# Mutating a nanobody against a TetR-type protein

The target, an HTH TetR-type domain-containing protein from Bacillales: MKQRILTETIHQIQTKGFTFTINDLAKQLAVSKRTIYEHFSSKDEIVDEVIRNVIESIQETEKNIAEDDALQTVEKIKCILICIPQQFKFMDARLLVELKKYHYNQWLKLDQFLREGWSTVIGLIEEGMREGSIRQIQVPFFIEVYLGALNRIYDPMFIEKSDYTLGSMLESIMDMLLYGISNSK

The starting nanobody (VHH): QVQLQESGGGLVQPGGSLRLSCAASGRTRSAPYMSWFRQAPGKEREFVATADNNGIFIFYADSVQGRFTVSRDNAKNTVYLQMNSLKPEDTAVYYCAIDRYGSWDDDYDYWGQGTQVTVSS

Predicted structure:
């Protein structure tokens, strides 16, 4: 039941955003509101569980990439920085703006994860500099440039005027950061 | 190495049902997503459905929403596609795909050989 509630919540977020109600969930699942409340005390708790699952999926993907001996260090960095669970591939980037508006505490958890979850990437960059696959750079500056780009693509004015998905924007950002724009090197 | 084997395709009348299976074999980490794609003759391959390990993050293309259901059996490392209310437009080769790293693009790591689904009267 708990998993069915979460799956339907994600479907409702995709179709109507964060304005869905507990009654909407109960109706679609053909259960009572009481049945939903046996598993979750509030709509905020349901959204909190969705965000926790997003974060855990990203962390598991990050771990699997970092531990993959078949990948070069630069490949690991690229994959980690663009690997967001496929659920974001099919979600409008504007849903992150709605999350902040309607479920601020859950948005804070996701935002804090994105700002503080750099230890693996920093370690990989430092490994690349030690082994020579990455030239000597100011690692804190690289991270600030990436974060600045992320903050721009989350800007409501930019998102609303764009046909881009979050995934396609992240891929383009990483391509420019890793390889630049010049053809002659 | 991972190998994907689709099965369950065939010929069905409009309004009918089919259930596709895709078994993954070989040495692999737990794949975060197993996905279905399809390619009709003369068209580009298109996304159909995906399911994560826990069956929580499930997504469908608009053209199949409400008619198709994706599910996973992680003990068998198998993804299923239950296709109901089939239409002639659903005629295609159906492919299973795994992306071990959750990529955003159609840059999937492993693809099956495909199974033919034909919907005609």
């Amino acid at each position: 039941m708990k998993q069915r509630i979460l799956t339907e919540t994600i479907h409702q977020i995709q179709t109507k955003g964060f304005t869905f109600t507990i009654n909407d969930l109960a109706k679609q699942l053909a259960v009572s509101k009481r049945t939903i409340y046996e598993h979750f005390s509030s709509k905020d708790e349901i959204v909190d569980e969705v965000i926790r699952n997003v974060i855990e999926s990203i962390q598991e993907t990050e771990k699997n990439i970092a531990e993959d001996d078949a990948l070069q260090t630069v490949e690991k960095i690229k994959c980690i920085l663009i690997c967001i669970p496929q659920q974001f591939k099919f979600m409008d980037a504007r849903l992150l703006v709605e999350l902040k508006k309607y479920h601020y505490n859950q948005w804070l958890k996701l935002d804090q994860f994105l700002r503080e979850g750099w230890s693996t990437v920093i370690g990989l960059i430092e490994e690349g500099m030690r082994e020579g696959s990455i030239r000597q750079i100011q690692v804190p500056f690289f991270i600030e440039v990436y974060l600045g780009a992320l903050n721009r693509i989350y800007d409501p004015m930019f998102i609303e005027k764009s046909d881009y998905t979050l995934g396609s924007m992240l891929e383009s950002i990483m391509d420019m950061l890793l390889y630049g724009i010049s053809n002659s090197k | 190495q991972v190998q994907l084997q689709e099965s369950g395709g065939g010929l069905v009348q409009p309004g009918g049902s089919l259930r596709l299976s895709c078994a993954a074999s070989g040495r692999t980490r737990s794949a975060p997503y197993m996905s279905w794609f399809r390619q009709a003759p003369g068209k580009e391959r298109e996304f159909v459905a995906t399911a994560d390990n826990n069956g929580i993050f499930i997504f469908y293309a608009d053209s199949v929403q409400g008619r198709f259901t994706v599910s996973r059996d992680n003990a068998k490392n198998t993804v299923y596609l239950q296709m109901n209310s089939l239409k002639p437009e659903d005629t295609a080769v159906y492919y299973c795909a795994i992306d071990r790293y959750g990529s955003w693009d159609d840059d999937y790591d492993y693809w099956g050989q495909g199974t033919q689904v034909t919907v005609s009267s």

The site was largely helical. In the starting model, the binder's CDR2 lay against the target's Gln3 to Gln14 and Asn53 to Val54, while CDR3 reached target residues around Asp68, Ile82 to Lys89, and Leu166.

All structures and binding outcomes here were computed, not measured. Numbering is sequential along each chain, rather than by an antibody scheme. Mutations always belong to the binder, and the parent is the best design so far.

## Tyr33Leu and Tyr101Ser

The predicted verdict on Tyr33Leu with Tyr101Ser was a greatly impaired binder. In the parent, Tyr33 in CDR1 lay against target Gln86 and hydrogen-bonded to Gln87. Tyr101 in CDR3 contacted target Ile65 and Leu71 and hydrogen-bonded to Asp68. The candidate had no reliable pose, and either lost ring could have been responsible.

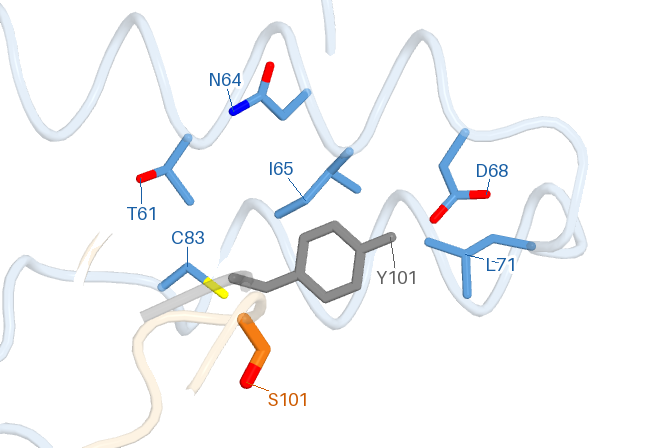
Tyr101Ser near target Ile65, Asp68 and Leu71, with the old side chain gray, the new one orange and target residues blue. These views use one predicted model apiece and draw its polar contacts as dashes; some don't hold up in repeat predictions, and the text doesn't count them.

## Phe57Lys and Tyr108Trp

The Phe57Lys, Tyr108Trp candidate was expected to bind far less avidly than the parent, and could not be placed with confidence. Phe57 in CDR2 had rested on target Ile10, Asn53, Val54 and Gln87, a partly hydrophobic patch that probably suited lysine poorly. Tryptophan also removed the hydroxyl of Tyr108, a CDR3 residue that had hydrogen-bonded to target Gln86.

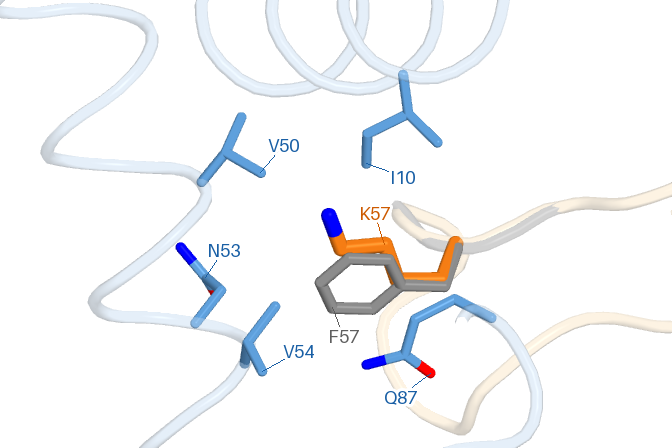
Phe57Lys beside target Ile10, Asn53, Val54 and Gln87.

## Asn54Met

The computed effect of Asn54Met was unfavorable for binding, and no dependable pose emerged. Asn54 in CDR2 had made a backbone hydrogen bond with target Gln3. Methionine can make such bonds too, so the contact does not explain the loss. Asparagine may have helped shape the loop.

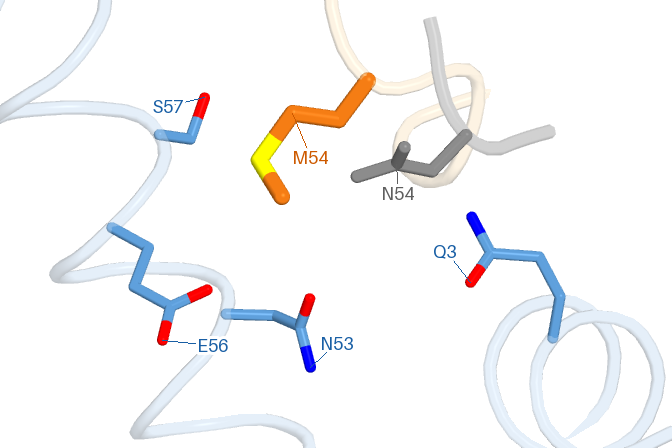
Asn54Met with target Gln3, Asn53, Glu56 and Ser57.

## Tyr33Phe, Thr50Gly and Asn53Arg

Together, Tyr33Phe, Thr50Gly and Asn53Arg made predicted binding stronger. Phe33 still lay against target Gln86 but lost the hydrogen bond to Gln87. Gly50 in CDR2 gave up contact with target Phe90, which binder Phe57 now reached. The binder's Asn53 had lacked a steady partner, whereas the longer, positive Arg53 formed a salt bridge with target Glu60. That bridge plausibly helped, though it was not tested alone. This candidate became the parent.

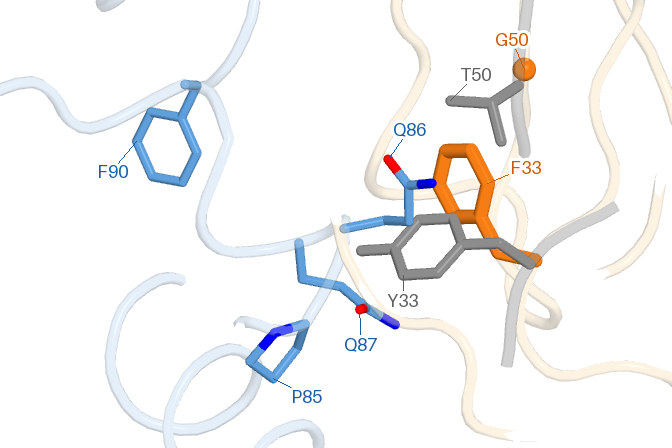
Tyr33Phe and Thr50Gly near target Gln86, Gln87 and Phe90.

## Gly55Asn and Phe59Pro

Owing to Gly55Asn and Phe59Pro, both in CDR2, the modelled complex weakened sharply and its pose became uncertain. Gly55 had formed a backbone hydrogen bond with target Thr7, and Phe59 had covered target Gln14, Lys89 and Phe90. Proline removes that aromatic surface and constrains the backbone, making it a reasonable suspect.

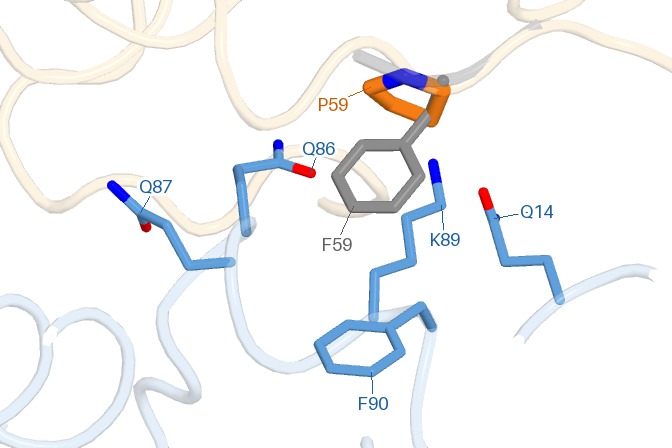
Phe59Pro facing target Gln14, Lys89 and Phe90.

## Asn54Glu, Tyr101Arg and Tyr108Asp

Against the parent, the Asn54Glu, Tyr101Arg and Tyr108Asp candidate lost heavily on predicted affinity. Charges replaced neutral residues that had hydrogen-bonded to target Gln3, Asp68 and Gln86, respectively. Arginine might in principle pair with Asp68, but Tyr101 had also fitted against target Asn64 and Ile65. With no credible pose, the cause remained open.

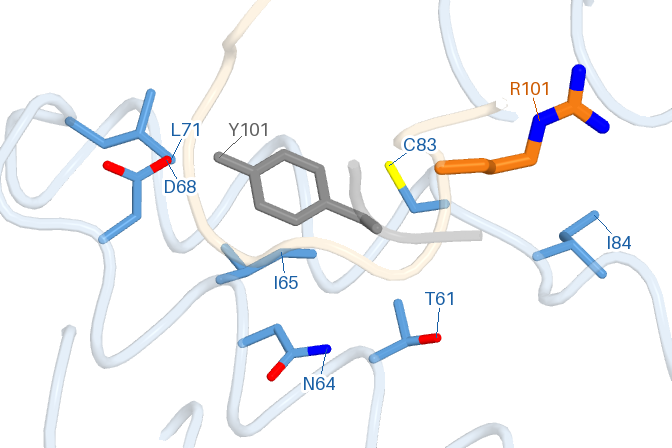
Tyr101Arg among target Asn64, Ile65, Asp68 and Leu71.

## Tyr108Ser

For Tyr108Ser, the computed verdict was a severely impaired binder, without a settled pose. Serine kept a hydroxyl but was probably too short to reach target Gln86 as tyrosine had. The ring may also have supported CDR3.

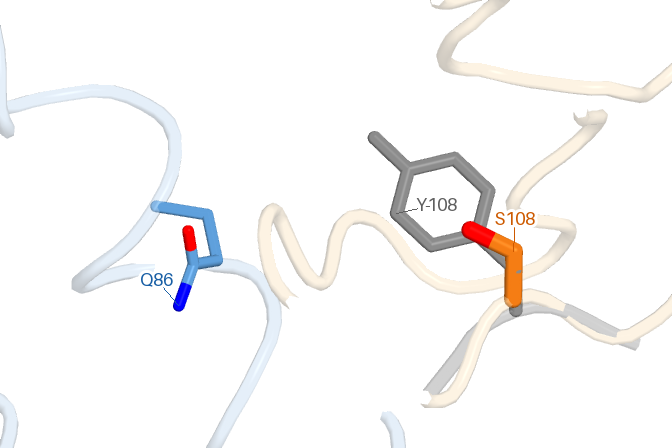
Tyr108Ser and target Gln86.

## Phe33Asn, Asp52Leu and Arg100His

The Phe33Asn, Asp52Leu and Arg100His candidate was predicted to bind much less avidly than the parent. Phe33 had contacted target Gln86, and Asp52 in CDR2 had contacted Gln87. Arg100 in CDR3 had formed a salt bridge with target Asp68, which the shorter, mostly neutral histidine was unlikely to preserve. No trustworthy pose was available to separate these effects.

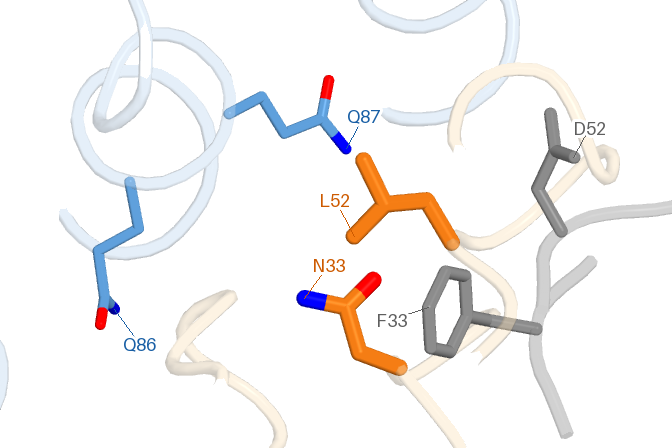
Asp52Leu and Phe33Asn near target Gln86 and Gln87.

## Phe33Gln, Ile56Val and Phe57Ser

The modelled effect of Phe33Gln, Ile56Val and Phe57Ser was strongly unfavorable, leaving the binder's placement unresolved. Besides removing the ring beside target Gln86, the mutations shrank adjacent CDR2 side chains. Ile56 had touched target Leu6, and Phe57 a patch including Ile10, Val54 and Phe90. Lost hydrophobic packing was a plausible cause.

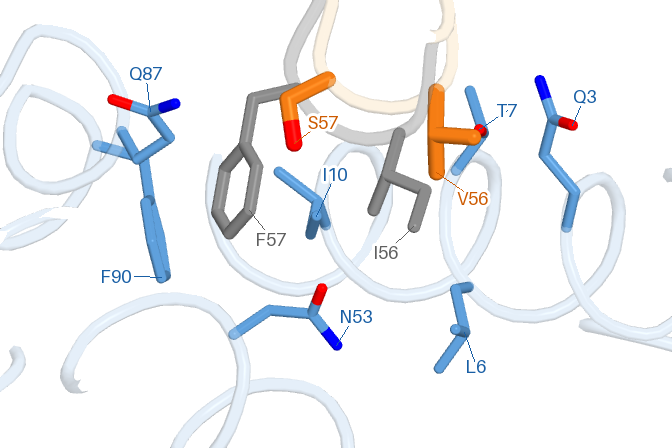
Phe57Ser and Ile56Val near target Leu6, Thr7, Ile10 and Phe90.

## Trp104Asp

Trp104Asp made computed binding stronger. Trp104 in CDR3 had nestled against target Ile84, Lys89 and Leu166, whereas Asp104 only grazed Lys89 and Thr165, Gly167 and Ser168. Elsewhere in the loop, binder Asp99 gained a hydrogen bond to target Gln86, and Gly102 switched its backbone bond from Gln86 to Ile84. Aspartate's own contacts hardly explain the gain, so the rearrangement may have mattered more. This became the parent.

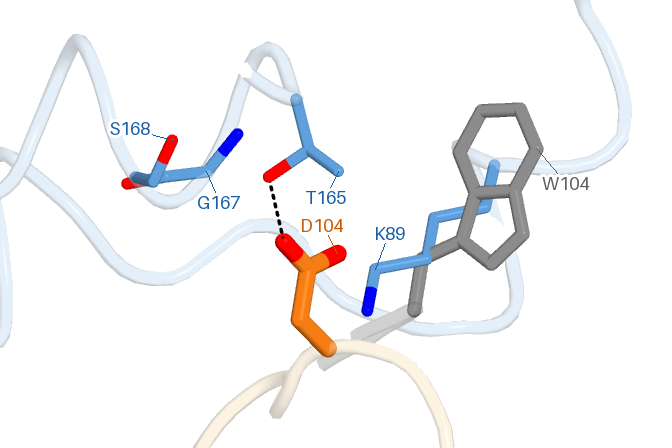
Trp104Asp beside target Lys89, Thr165, Gly167 and Ser168.

## Arg29Ser, Tyr101Ser and Asp104Glu

With Arg29Ser, Tyr101Ser and Asp104Glu, the predicted complex weakened greatly and had no convincing pose. Arg29 in CDR1 had only brushed target Asn64, and Asp104 was similarly peripheral. Tyr101, however, had packed against target Asn64, Ile65, Leu71 and Cys83 while bonding to Asp68, so its loss seemed the likeliest cause.

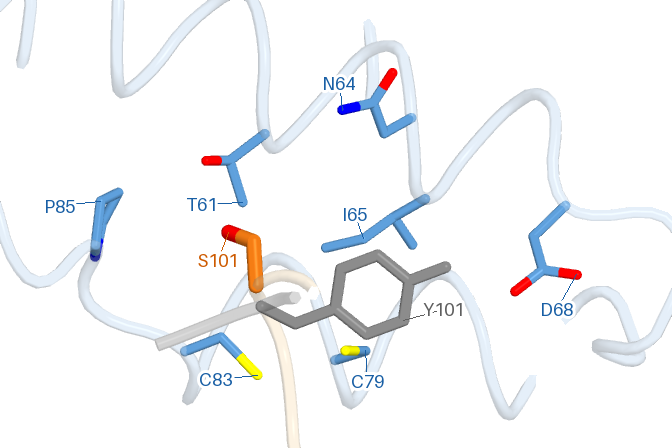
Tyr101Ser with target Asn64, Ile65, Asp68 and Cys83.

## Gly102Met and Ser103Arg

Against the parent, the CDR3 pair Gly102Met and Ser103Arg lost on computed affinity. Met102 reached target Thr61 and Pro85 but lacked glycine's backbone bond to Ile84. Arg103 kept serine's backbone bond to target Lys89 but not the one to Gln86, and binder Tyr101 lost contact with target Asn64. The added bulk may have disturbed the loop's close fit.

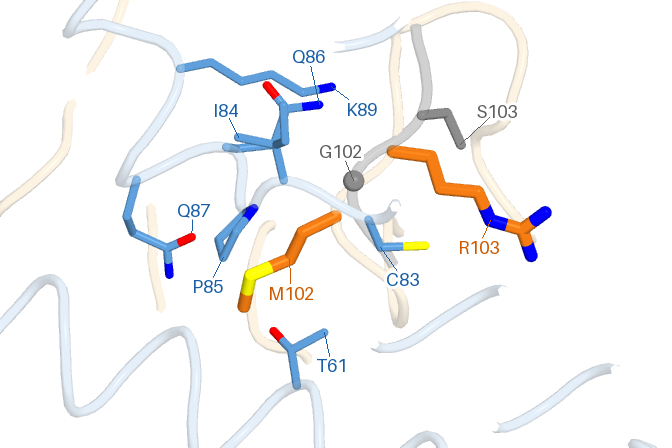
Gly102Met and Ser103Arg near target Thr61, Ile84, Pro85, Gln86 and Lys89.

## Gly55Asn and Asp104Trp

The predicted verdict on Gly55Asn with Asp104Trp was an improved binder. Asn55 kept the backbone bond to target Thr7 but lost one to Gln3. Where aspartate had made glancing contact, Trp104 hydrogen-bonded to the backbone of target Ile82 and packed against Ile84, Lys89, Leu166, Gly167 and Leu170.

That largely nonpolar surface suits an indole ring, yet removing tryptophan had earlier helped. Its value may have depended on Asn55 or on the loop's arrangement. Both mutations passed into the new parent.

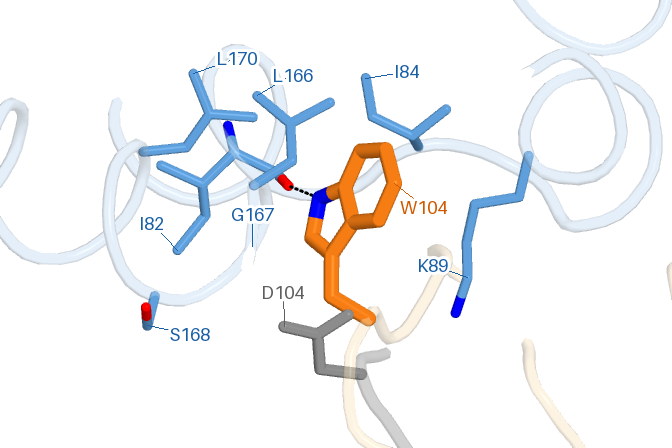
Asp104Trp among target Ile82, Ile84, Leu166 and Leu170.

## Pro32Leu, Asp52Tyr and Arg100Lys

The Pro32Leu, Asp52Tyr and Arg100Lys candidate was expected to bind more avidly than the parent. Leu32 in CDR1 packed against target Gln87, which proline had merely skimmed, while Tyr52 touched it more lightly than aspartate had. Lys100 preserved the salt bridge with target Asp68.

Binder Tyr101 gained contact with target Thr61, and Trp104 with Pro85 and Gln86. These gains may have outweighed the loss of Phe33's contact and some CDR2 backbone bonds. All three mutations were kept, with none individually credited.

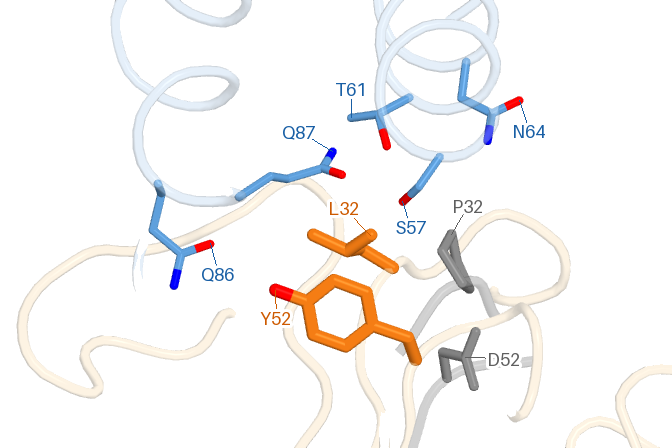
Pro32Leu and Asp52Tyr near target Ser57, Asn64, Gln86 and Gln87.

## Phe59Leu, Tyr101Gln and Gly102Thr

The computed effect of Phe59Leu, Tyr101Gln and Gly102Thr was highly unfavorable, with no secure pose. Phe59 had covered target Ile10, Gln14 and Phe90. Tyr101 had occupied a site lined by target Thr61, Asn64, Ile65, Asp68, Cys79 and Cys83, and Gly102 had lain lightly against Cys83 and Gln86. Losing the rings, or crowding the loop with threonine, could each have hurt.

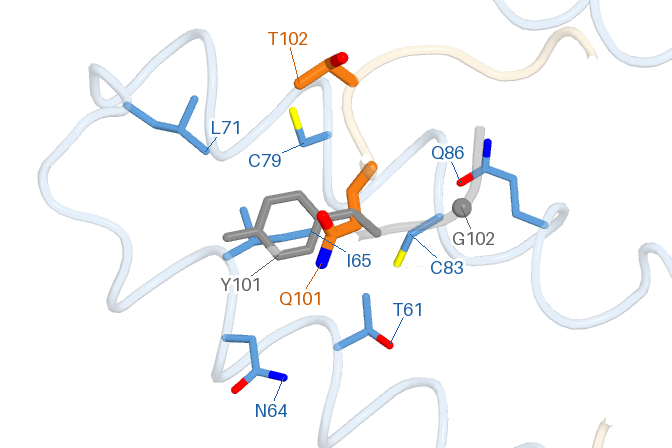
Tyr101Gln and Gly102Thr near target Thr61, Ile65, Cys83 and Gln86.

## What the target wants from a binder

The best design carried Pro32Leu, Tyr33Phe, Thr50Gly, Asp52Tyr, Asn53Arg, Gly55Asn and Arg100Lys. Its interface was confidently modelled, and its predicted binding far exceeded the starting design's.

Its sequence: QVQLQESGGGLVQPGGSLRLSCAASGRTRSALFMSWFRQAPGKEREFVAGAYRNNIFIFYADSVQGRFTVSRDNAKNTVYLQMNSLKPEDTAVYYCAIDKYGSWDDDYDYWGQGTQVTVSS

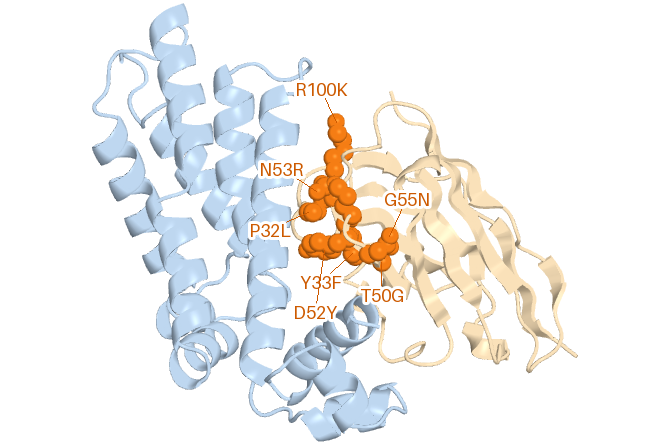
The final complex, with the target pale blue, the binder pale orange and side chains that differ from the start as orange spheres.

The predictions favored hydrophobic side chains in CDR2: Ile56 against target Leu6, Phe57 against Ile10 and Val54, and Phe59 against Phe90. In CDR3 they favored Tyr101, which combined packing with a hydrogen bond to target Asp68, although it was never mutated alone. Positive residues at binder positions 53 and 100 complemented target Glu60 and Asp68. Position 104 was more tolerant, accepting aspartate as well as the tryptophan that finally lay against target Leu166 and Leu170.

The predictions argued against replacing binder Asn54 or Tyr108, each of which was costly when mutated alone. From combined mutations, they also argued against removing the rings at binder positions 33, 57, 59 and 101, or enlarging Gly102 and Ser103.